# Fitting an antibody to a heavy-metal-associated domain

A mostly polar protein surface is awkward to grip. Its asparagines, histidines and acidic side chains already have water for a partner, and a binder must replace the hydrogen bonds it displaces. That is the problem posed by our target, a heavy-metal-associated domain-containing protein from Eubacteriales, at a site spanning helix, strand and loops.

The target sequence: MHRVHYRIDGLINNHSKTHLKNALNKIQGVKMVNVDLERGSVEVGFDESTNATQIKNTITDTGFTILDG

The starting antibody Fv: VH: QVQLVQSGAEVKKPGASVKVSCKASGYTFTRSYIHWVRQAPGQGLEWMGTIFASSGKTNYAQKFQGRVSMTRDTSTSTVYMELSSLRYEDTAVYYCARITSELVIVGGRTVLEEKSYWGQGTLVTVSS VL: QSVLTQPASVSGSPGQSITISCTGTSSDIEIYDFISWYQQHPGKAPKLMIYEVSKRPSGVSSRFSGSKSGNTASLTISGLQAEDEADYYCFSFAGPNTLVFGGGTKLTVL

Here is the predicted structure of the unmutated complex.
Amino acid sequence: MHRVHYRIDGLINNHSKTHLKNALNKIQGVKMVNVDLERGSVEVGFDESTNATQIKNTITDTGFTILDG
Amino acid sequence: QVQLVQSGAEVKKPGASVKVSCKASGYTFTRSYIHWVRQAPGQGLEWMGTIFASSGKTNYAQKFQGRVSMTRDTSTSTVYMELSSLRYEDTAVYYCARITSELVIVGGRTVLEEKSYWGQGTLVTVSS
Amino acid sequence: QSVLTQPASVSGSPGQSITISCTGTSSDIEIYDFISWYQQHPGKAPKLMIYEVSKRPSGVSSRFSGSKSGNTASLTISGLQAEDEADYYCFSFAGPNTLVFGGGTKLTVL
Repeated sequence: MHRVHYRIDGLINNHSKTHLKNALNKIQGVKMVNVDLERGSVEVGFDESTNATQIKNTITDTGFTILDG
Repeated sequence: QVQLVQSGAEVKKPGASVKVSCKASGYTFTRSYIHWVRQAPGQGLEWMGTIFASSGKTNYAQKFQGRVSMTRDTSTSTVYMELSSLRYEDTAVYYCARITSELVIVGGRTVLEEKSYWGQGTLVTVSS
Repeated sequence: QSVLTQPASVSGSPGQSITISCTGTSSDIEIYDFISWYQQHPGKAPKLMIYEVSKRPSGVSSRFSGSKSGNTASLTISGLQAEDEADYYCFSFAGPNTLVFGGGTKLTVL
């Protein structure tokens, strides 16, 4: 299982957390989505059905900005 | 102290537009979602939409799509809600609200809590 | 157009416990631990009482508690006091990118 970790601008409350988790959990192949609101970060576990590029595109398409990754 | 201070009451005719301002202070403005919520006389709370102050990205309730526009000005720490094609039923108090997670100390431990901060409300009256 | 249904009113006597329900027309309450509760006294802005189903911000009395079962969230107020007389609103997702308040419940303390 592959994992990526991103710092996210706009990941600052329960509304934004739930919005992002919903979007990422819809990706075929995403197996784990862990949000840390204290740090404003997300960790995503995924299999070969998807890739880091699709995950990053979903984050930005949902309205978030990736600060580092 | 976090404060949200809204512009004053407005009286408008049907078909006009209104633009309500919400000036923020006491926190980093760009790190906020500002929600707009209205309440007609004797009625419940109605969510209109939200804007993320950093990017300016918005999400609107479907009911207001096409009539509402939310913008922000980072240089003055101010968000705006504009409602066009006003009708009599748009008469309401319009609130801006900041809903955010903050670190607080509870019982000697640091925990992350959700907080809400509301403006004083702006009465918009639509009449002939 | 509310997708969150609350009773229009509830009442109780001082010292009693009361419960206010909030039922969604979608499964979002059941699936996600998100729902919030707001208290509003007349002429005042709403105050956050409960978030993430059951969590209380500091400064909110432990007499207020939240829970969910299936697609229904509940706000429970124990040891009812006169100052609890207010309107109460649940707040949750209405769709992927949108939020909604419940219709509101007027609590009367008799």

Numbering is sequential along each chain. Antibody residues are marked VH or VL, and unmarked residues belong to the target. Each candidate modifies the baseline, the best design so far. All structures and binding changes come from computational prediction, not measurement.

## 1. VH p.Tyr33Ser

Under VH p.Tyr33Ser, predicted affinity moves downward. In CDR-H1, the tyrosine hydrogen-bonds to the Gly10 backbone and rests against Gly10, Ile12 and Ser16. The serine variant cannot be placed reliably, perhaps because this arrangement needs the ring's reach.

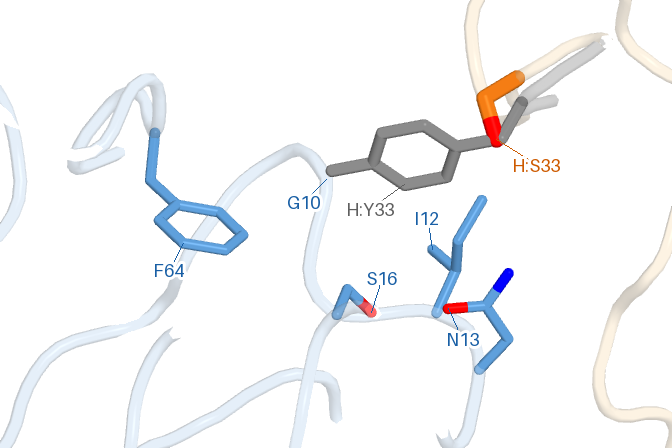
VH p.Tyr33Ser near Gly10, Ile12 and Ser16, with the old side chain gray, the new one orange and target residues blue. Dashes in these pictures mark polar contacts in a single prediction; the description keeps to bonds found in a majority of the models.

## 2. VH p.Arg31Leu

Benchmarked against the baseline, VH p.Arg31Leu ranks lower for predicted binding. This CDR-H1 arginine only grazes Ile12, which hardly explains why leucine leaves the complex uncertain.

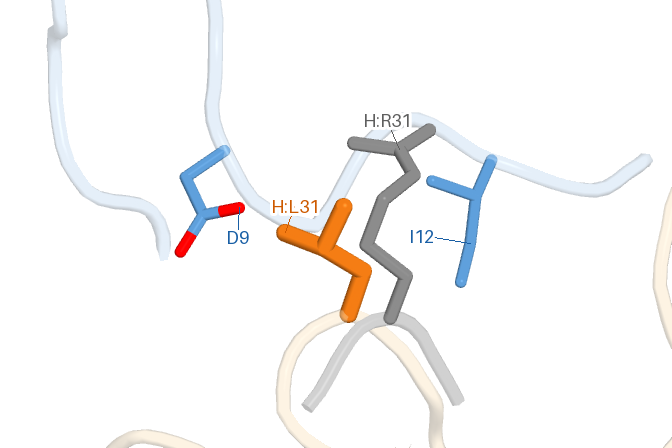
VH p.Arg31Leu near Asp9 and Ile12.

## 3. VL p.Pro96Val

With VL p.Pro96Val, the complex is predicted to be less stable. The proline merely brushes His19, yet valine yields no dependable arrangement. Proline restricts the backbone, so it may be holding CDR-L3 in shape.

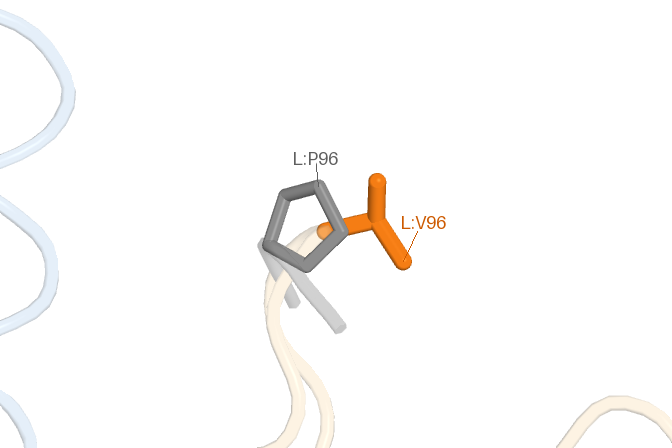
VL p.Pro96Val, with no target residue close enough to draw.

## 4. VL p.Asn97His

Following VL p.Asn97His, the target is predicted to be bound better, and the candidate becomes the baseline. The CDR-L3 asparagine hydrogen-bonds to His19. Histidine instead bonds to the backbones of Gly10 and Gly63 and lies against Gly10, Ile12 and Phe64. A flat, polar ring seems well suited to these loops, where glycines leave the backbone accessible.

The whole antibody shifts too, so the gain may be distributed. VH Ser55 now bonds to Asp9 and VL Gly95 to His15, while VH Ile99 loses its backbone bond to Asn13.

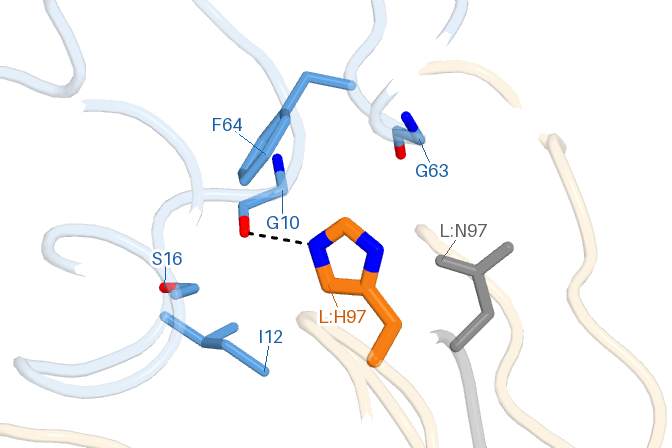
VL p.Asn97His among Gly10, Ile12, Gly63 and Phe64.

## 5. VH p.Phe52Met

Under VH p.Phe52Met, modelled affinity falls. The CDR-H2 phenylalanine covers Asp9 and Gly10, whereas the methionine variant has no trustworthy placement. In these surroundings, a flexible chain may be a poor stand-in for a rigid ring.

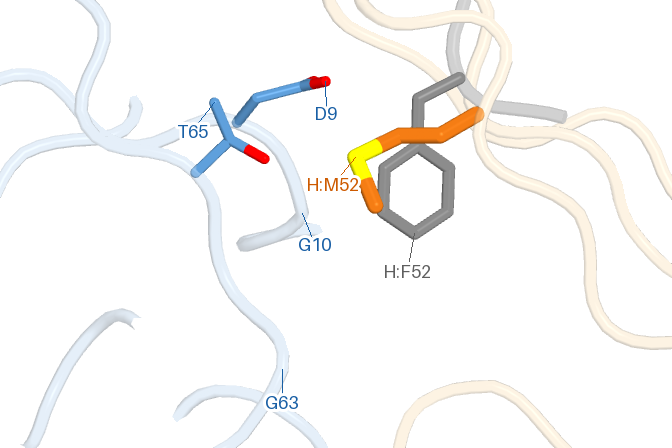
VH p.Phe52Met beside Asp9 and Gly10.

## 6. VH p.Ser54Asp

Against the baseline, VH p.Ser54Asp ranks far lower for predicted binding. The CDR-H2 serine hydrogen-bonds to Asp9, on a target strand. Aspartate would bring two negative charges together, a likely reason no convincing complex emerges.

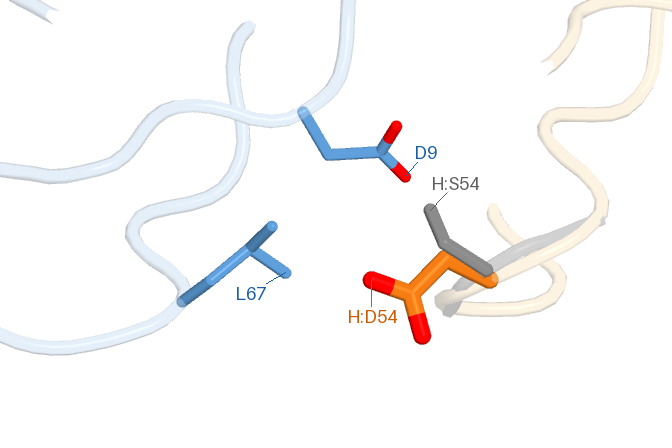
VH p.Ser54Asp near Asp9 and Leu67.

## 7. VH p.Arg31Lys/p.Ser55Asp

Assuming the binder acquires VH p.Arg31Lys/p.Ser55Asp, the complex is expected to be much less stable. In the baseline, VH Arg31 bonds to the Glu38 backbone and VH Ser55 to Asp9; the variant's geometry is unresolved. Repulsion from Asp9 is again plausible, but lysine's shorter reach could also contribute.

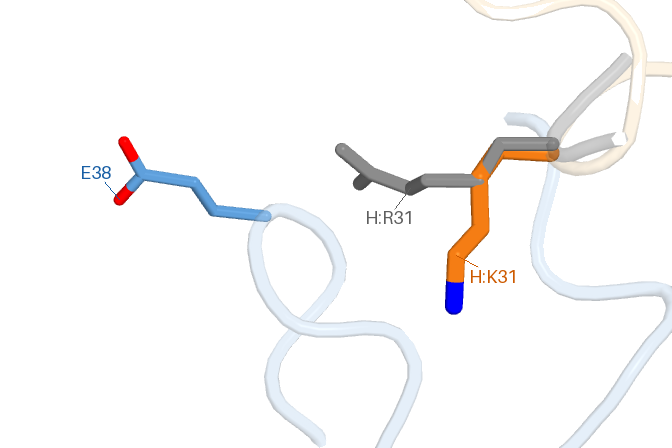
VH p.Arg31Lys, one of the paired substitutions, beside Glu38.

## 8. VL p.Glu52Asn/p.Gly95His

Following VL p.Glu52Asn/p.Gly95His, the target is predicted to be bound far worse. VL Glu52 in CDR-L2 hydrogen-bonds to Asn14, and the backbone of VL Gly95 in CDR-L3 to His15, both on the helix. The variant finds no reliable fit. Asparagine might fall short or histidine might crowd the loop; the pair cannot tell us which.

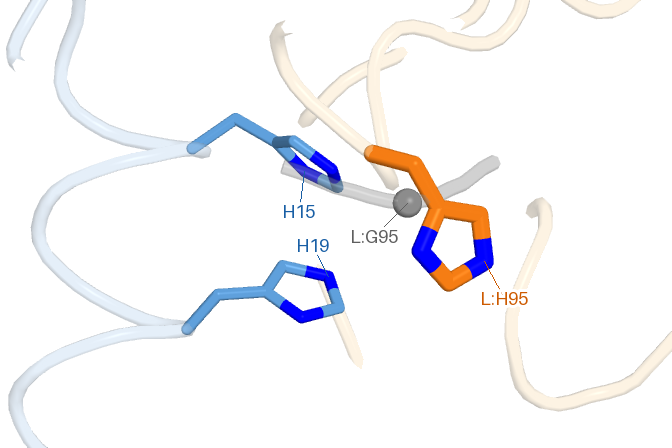
VL p.Gly95His, one of the paired substitutions, near His15 and His19.

## 9. VL p.Phe93Leu

Under VL p.Phe93Leu, predicted affinity drops sharply. The CDR-L3 phenylalanine sits against Asn13 and His15, and leucine leaves the docking in doubt. Both are hydrophobic, which suggests that the flat aromatic face is what matters.

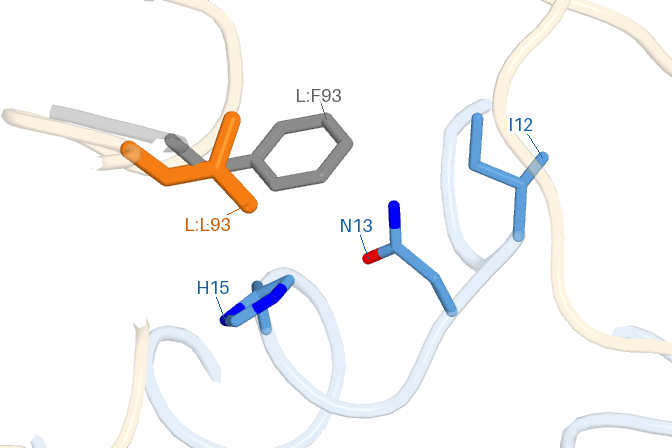
VL p.Phe93Leu near Ile12, Asn13 and His15.

## 10. VL p.Phe34Tyr

Compared with the baseline, VL p.Phe34Tyr ranks higher for predicted binding and is carried forward. The CDR-L1 phenylalanine touches Asn14, His15 and Thr18. Tyrosine stays against the first two and hydrogen-bonds to Thr18, apparently giving the helix a polar partner without sacrificing the ring. Elsewhere, VL Glu30 gains a bond to Asn22 and VH Thr100 to the Ile12 backbone.

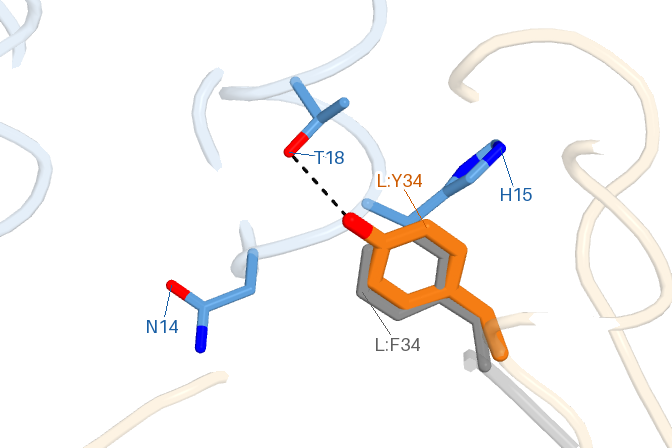
VL p.Phe34Tyr beside Asn14, His15 and Thr18.

## 11. VH p.Leu103Arg

With VH p.Leu103Arg, the complex is predicted to be more stable, giving a new baseline. The CDR-H3 leucine leans on Glu38 without answering its charge. Arginine preserves the contact and adds a salt bridge, which seems to outweigh the loss of bonds from VH Thr100 and VH Ser101 to the Ile12 backbone.

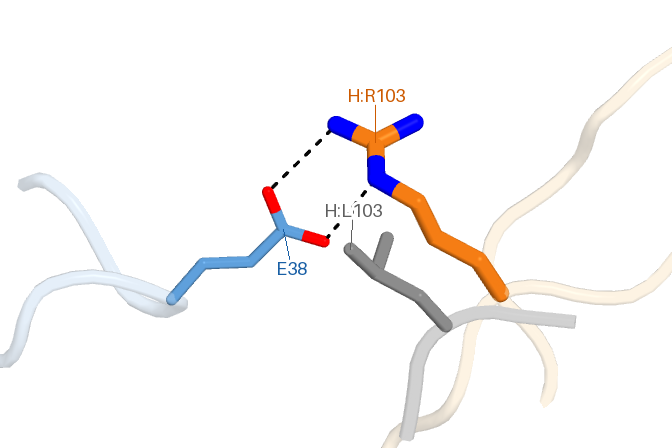
VH p.Leu103Arg beside Glu38.

## 12. VH p.Phe52Met

Following VH p.Phe52Met on this newer baseline, the target is predicted to be bound worse. Methionine contacts Asp9 just as phenylalanine does, and the bonds to the Ile12 backbone return. However, VL His97 loses touch with Ile12 and Phe64, and VH Tyr33 with Leu11, so the cost may lie with the neighbors.

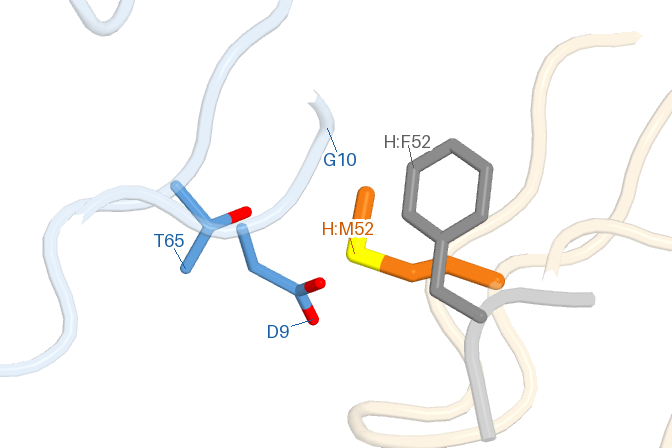
VH p.Phe52Met near Asp9, Gly10 and Thr65.

## 13. VL p.Pro96Asp

Under VL p.Pro96Asp, modelled affinity falls steeply. The proline now nestles against His19 and Phe64, and the aspartate variant cannot be positioned with confidence. Like valine, aspartate removes the backbone restraint, and it probably also puts charge against an aromatic surface.

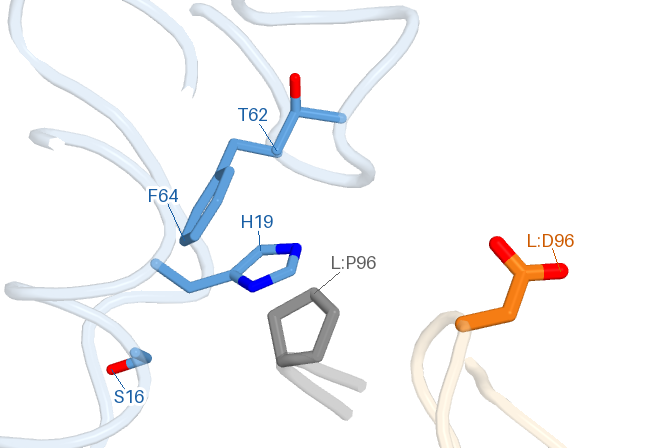
VL p.Pro96Asp near His19, Thr62 and Phe64.

## 14. VH p.Tyr33Ser/p.Phe52Met

Benchmarked against the baseline, VH p.Tyr33Ser/p.Phe52Met ranks higher for predicted binding, and both substitutions are kept. The tyrosine bonds to Asp9 and the Gly10 backbone and covers Gly10, Leu11 and Ile12; serine only skims Gly10 and Ile12. Methionine reaches both Asp9 and Gly10, where phenylalanine touches just Asp9.

Around them, VH Ser54 settles against Asp9, VH Ser55 meets Thr65 and VH Arg31 bonds to the Arg39 backbone, though VL His97 loses its Gly10 bond and Ile12 contact.

Each substitution lost on its own, although serine was tested alone only on the starting design. Removing both rings may let CDR-H2 lie closer to the strand.

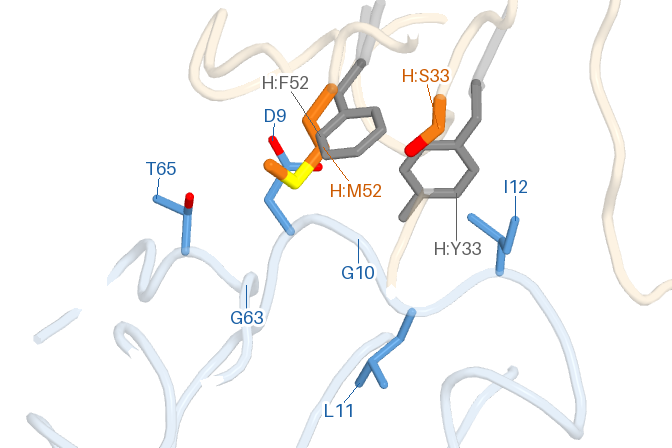
VH p.Tyr33Ser/p.Phe52Met around Asp9, Gly10, Leu11 and Ile12.

## 15. VL p.Phe93Glu

Assuming the binder acquires VL p.Phe93Glu, the complex is expected to be far less stable. The ring that meets Asn13 and His15 gives way to a carboxylate, and no credible structure results. As with leucine, losing the aromatic face is a likely cause.

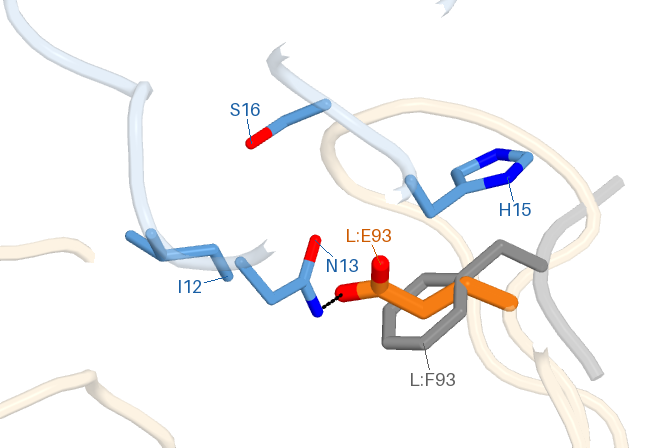
VL p.Phe93Glu near Ile12, Asn13 and His15.

## 16. VH p.Ile99Tyr

Following VH p.Ile99Tyr, the target is predicted to be bound much worse. The CDR-H3 isoleucine lightly touches Ile12 and Asn13, while tyrosine presses against Asn13. That contact does not explain the drop, though the ring may be too bulky here.

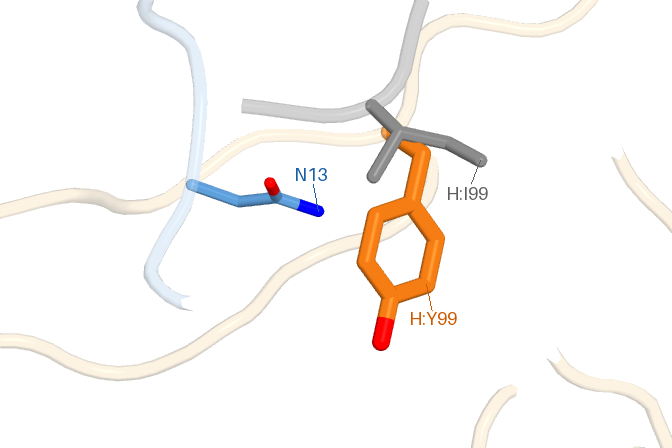
VH p.Ile99Tyr beside Asn13.

## 17. VH p.Ser33His

Under VH p.Ser33His, predicted affinity declines. Histidine makes fuller contact with Gly10 and Ile12 than serine does, but VH Met52 loses Gly10, VH Ser54 loosens against Asp9 and VH Arg31 releases Arg39. Despite gains in CDR-H3 and CDR-L1, a ring here appears to sit badly with VH Met52, as tyrosine did.

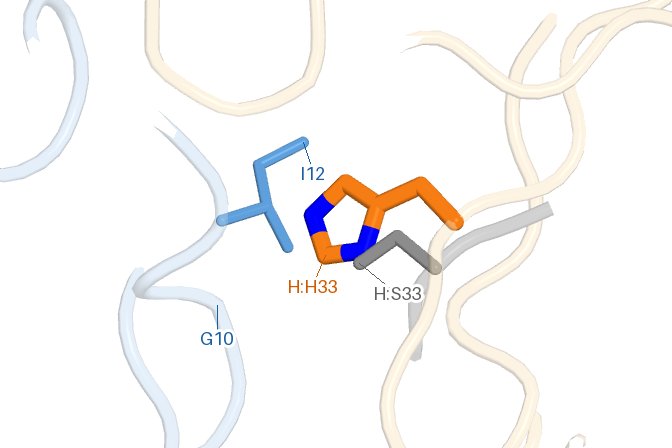
VH p.Ser33His beside Gly10 and Ile12.

## 18. VH p.Ser54Ala/VL p.Phe93Tyr

Against the baseline, VH p.Ser54Ala/VL p.Phe93Tyr ranks higher for predicted binding and is adopted. Alanine retains serine's contacts with Asp9 and Leu67, and its bond to Asp9 too, since that comes from the antibody backbone. Tyrosine keeps a ring against His15 and turns the Asn13 contact into a hydrogen bond. VH Arg31 loses its Arg39 bond. The tyrosine hydroxyl is a tempting explanation, but neither substitution is tested alone.

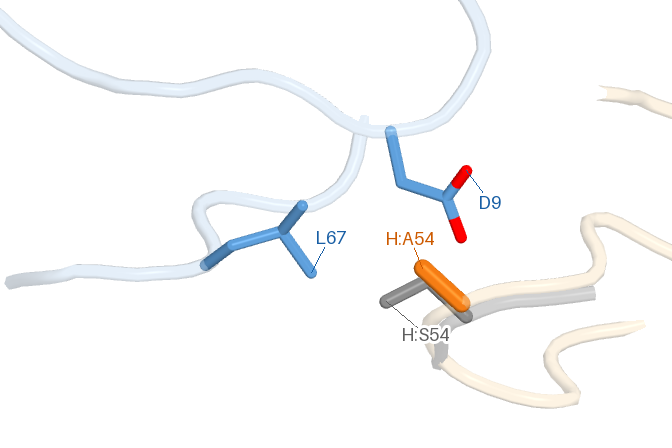
VH p.Ser54Ala, one of the paired substitutions, beside Asp9 and Leu67.

## What the target wants

Candidate 18 is the best design, with a confidently modelled interface and far better predicted binding than the start. It carries VH p.Tyr33Ser/p.Phe52Met/p.Ser54Ala/p.Leu103Arg and VL p.Phe34Tyr/p.Phe93Tyr/p.Asn97His.

Its sequence: VH: QVQLVQSGAEVKKPGASVKVSCKASGYTFTRSSIHWVRQAPGQGLEWMGTIMAASGKTNYAQKFQGRVSMTRDTSTSTVYMELSSLRYEDTAVYYCARITSERVIVGGRTVLEEKSYWGQGTLVTVSS VL: QSVLTQPASVSGSPGQSITISCTGTSSDIEIYDYISWYQQHPGKAPKLMIYEVSKRPSGVSSRFSGSKSGNTASLTISGLQAEDEADYYCFSYAGPHTLVFGGGTKLTVL

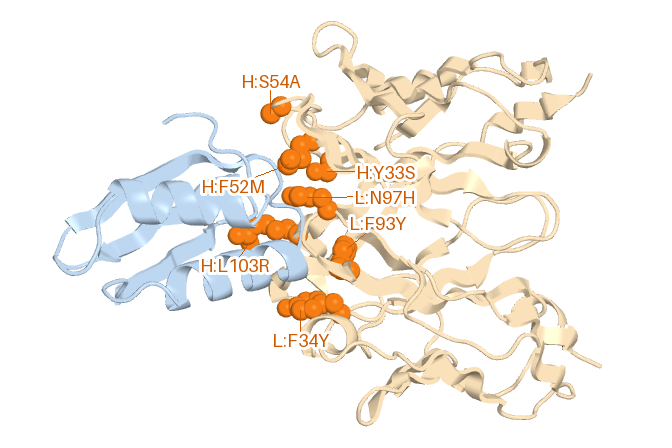
The final complex, with the target pale blue, the binder pale orange and side chains that differ from the start as orange spheres.

Along Asn13, Asn14, His15 and Thr18, the predictions favor aromatic rings that also hydrogen-bond, as in VL Tyr34 and VL Tyr93. VL Glu30, VL Glu52 and VH Glu114 add polar support. Around Phe64, they favor VL Pro96 and a polar ring, VL His97, that reaches the Gly63 backbone.

At the acidic residues, they favor a positive partner for Glu38, VH Arg103, and small neutral residues at VH 54 and 55 beside Asp9. VH Met52 covers Asp9 and Gly10, but is preferred only alongside VH Ser33. VH Arg31 and VH Ser101 hold the backbones of Glu38 and Ile12.

The predictions argue against acidic side chains facing Asp9, losing the ring at VL 93, replacing VL Pro96, and adding a bulky ring at VH 99, or at VH 33 once VH Met52 is in place.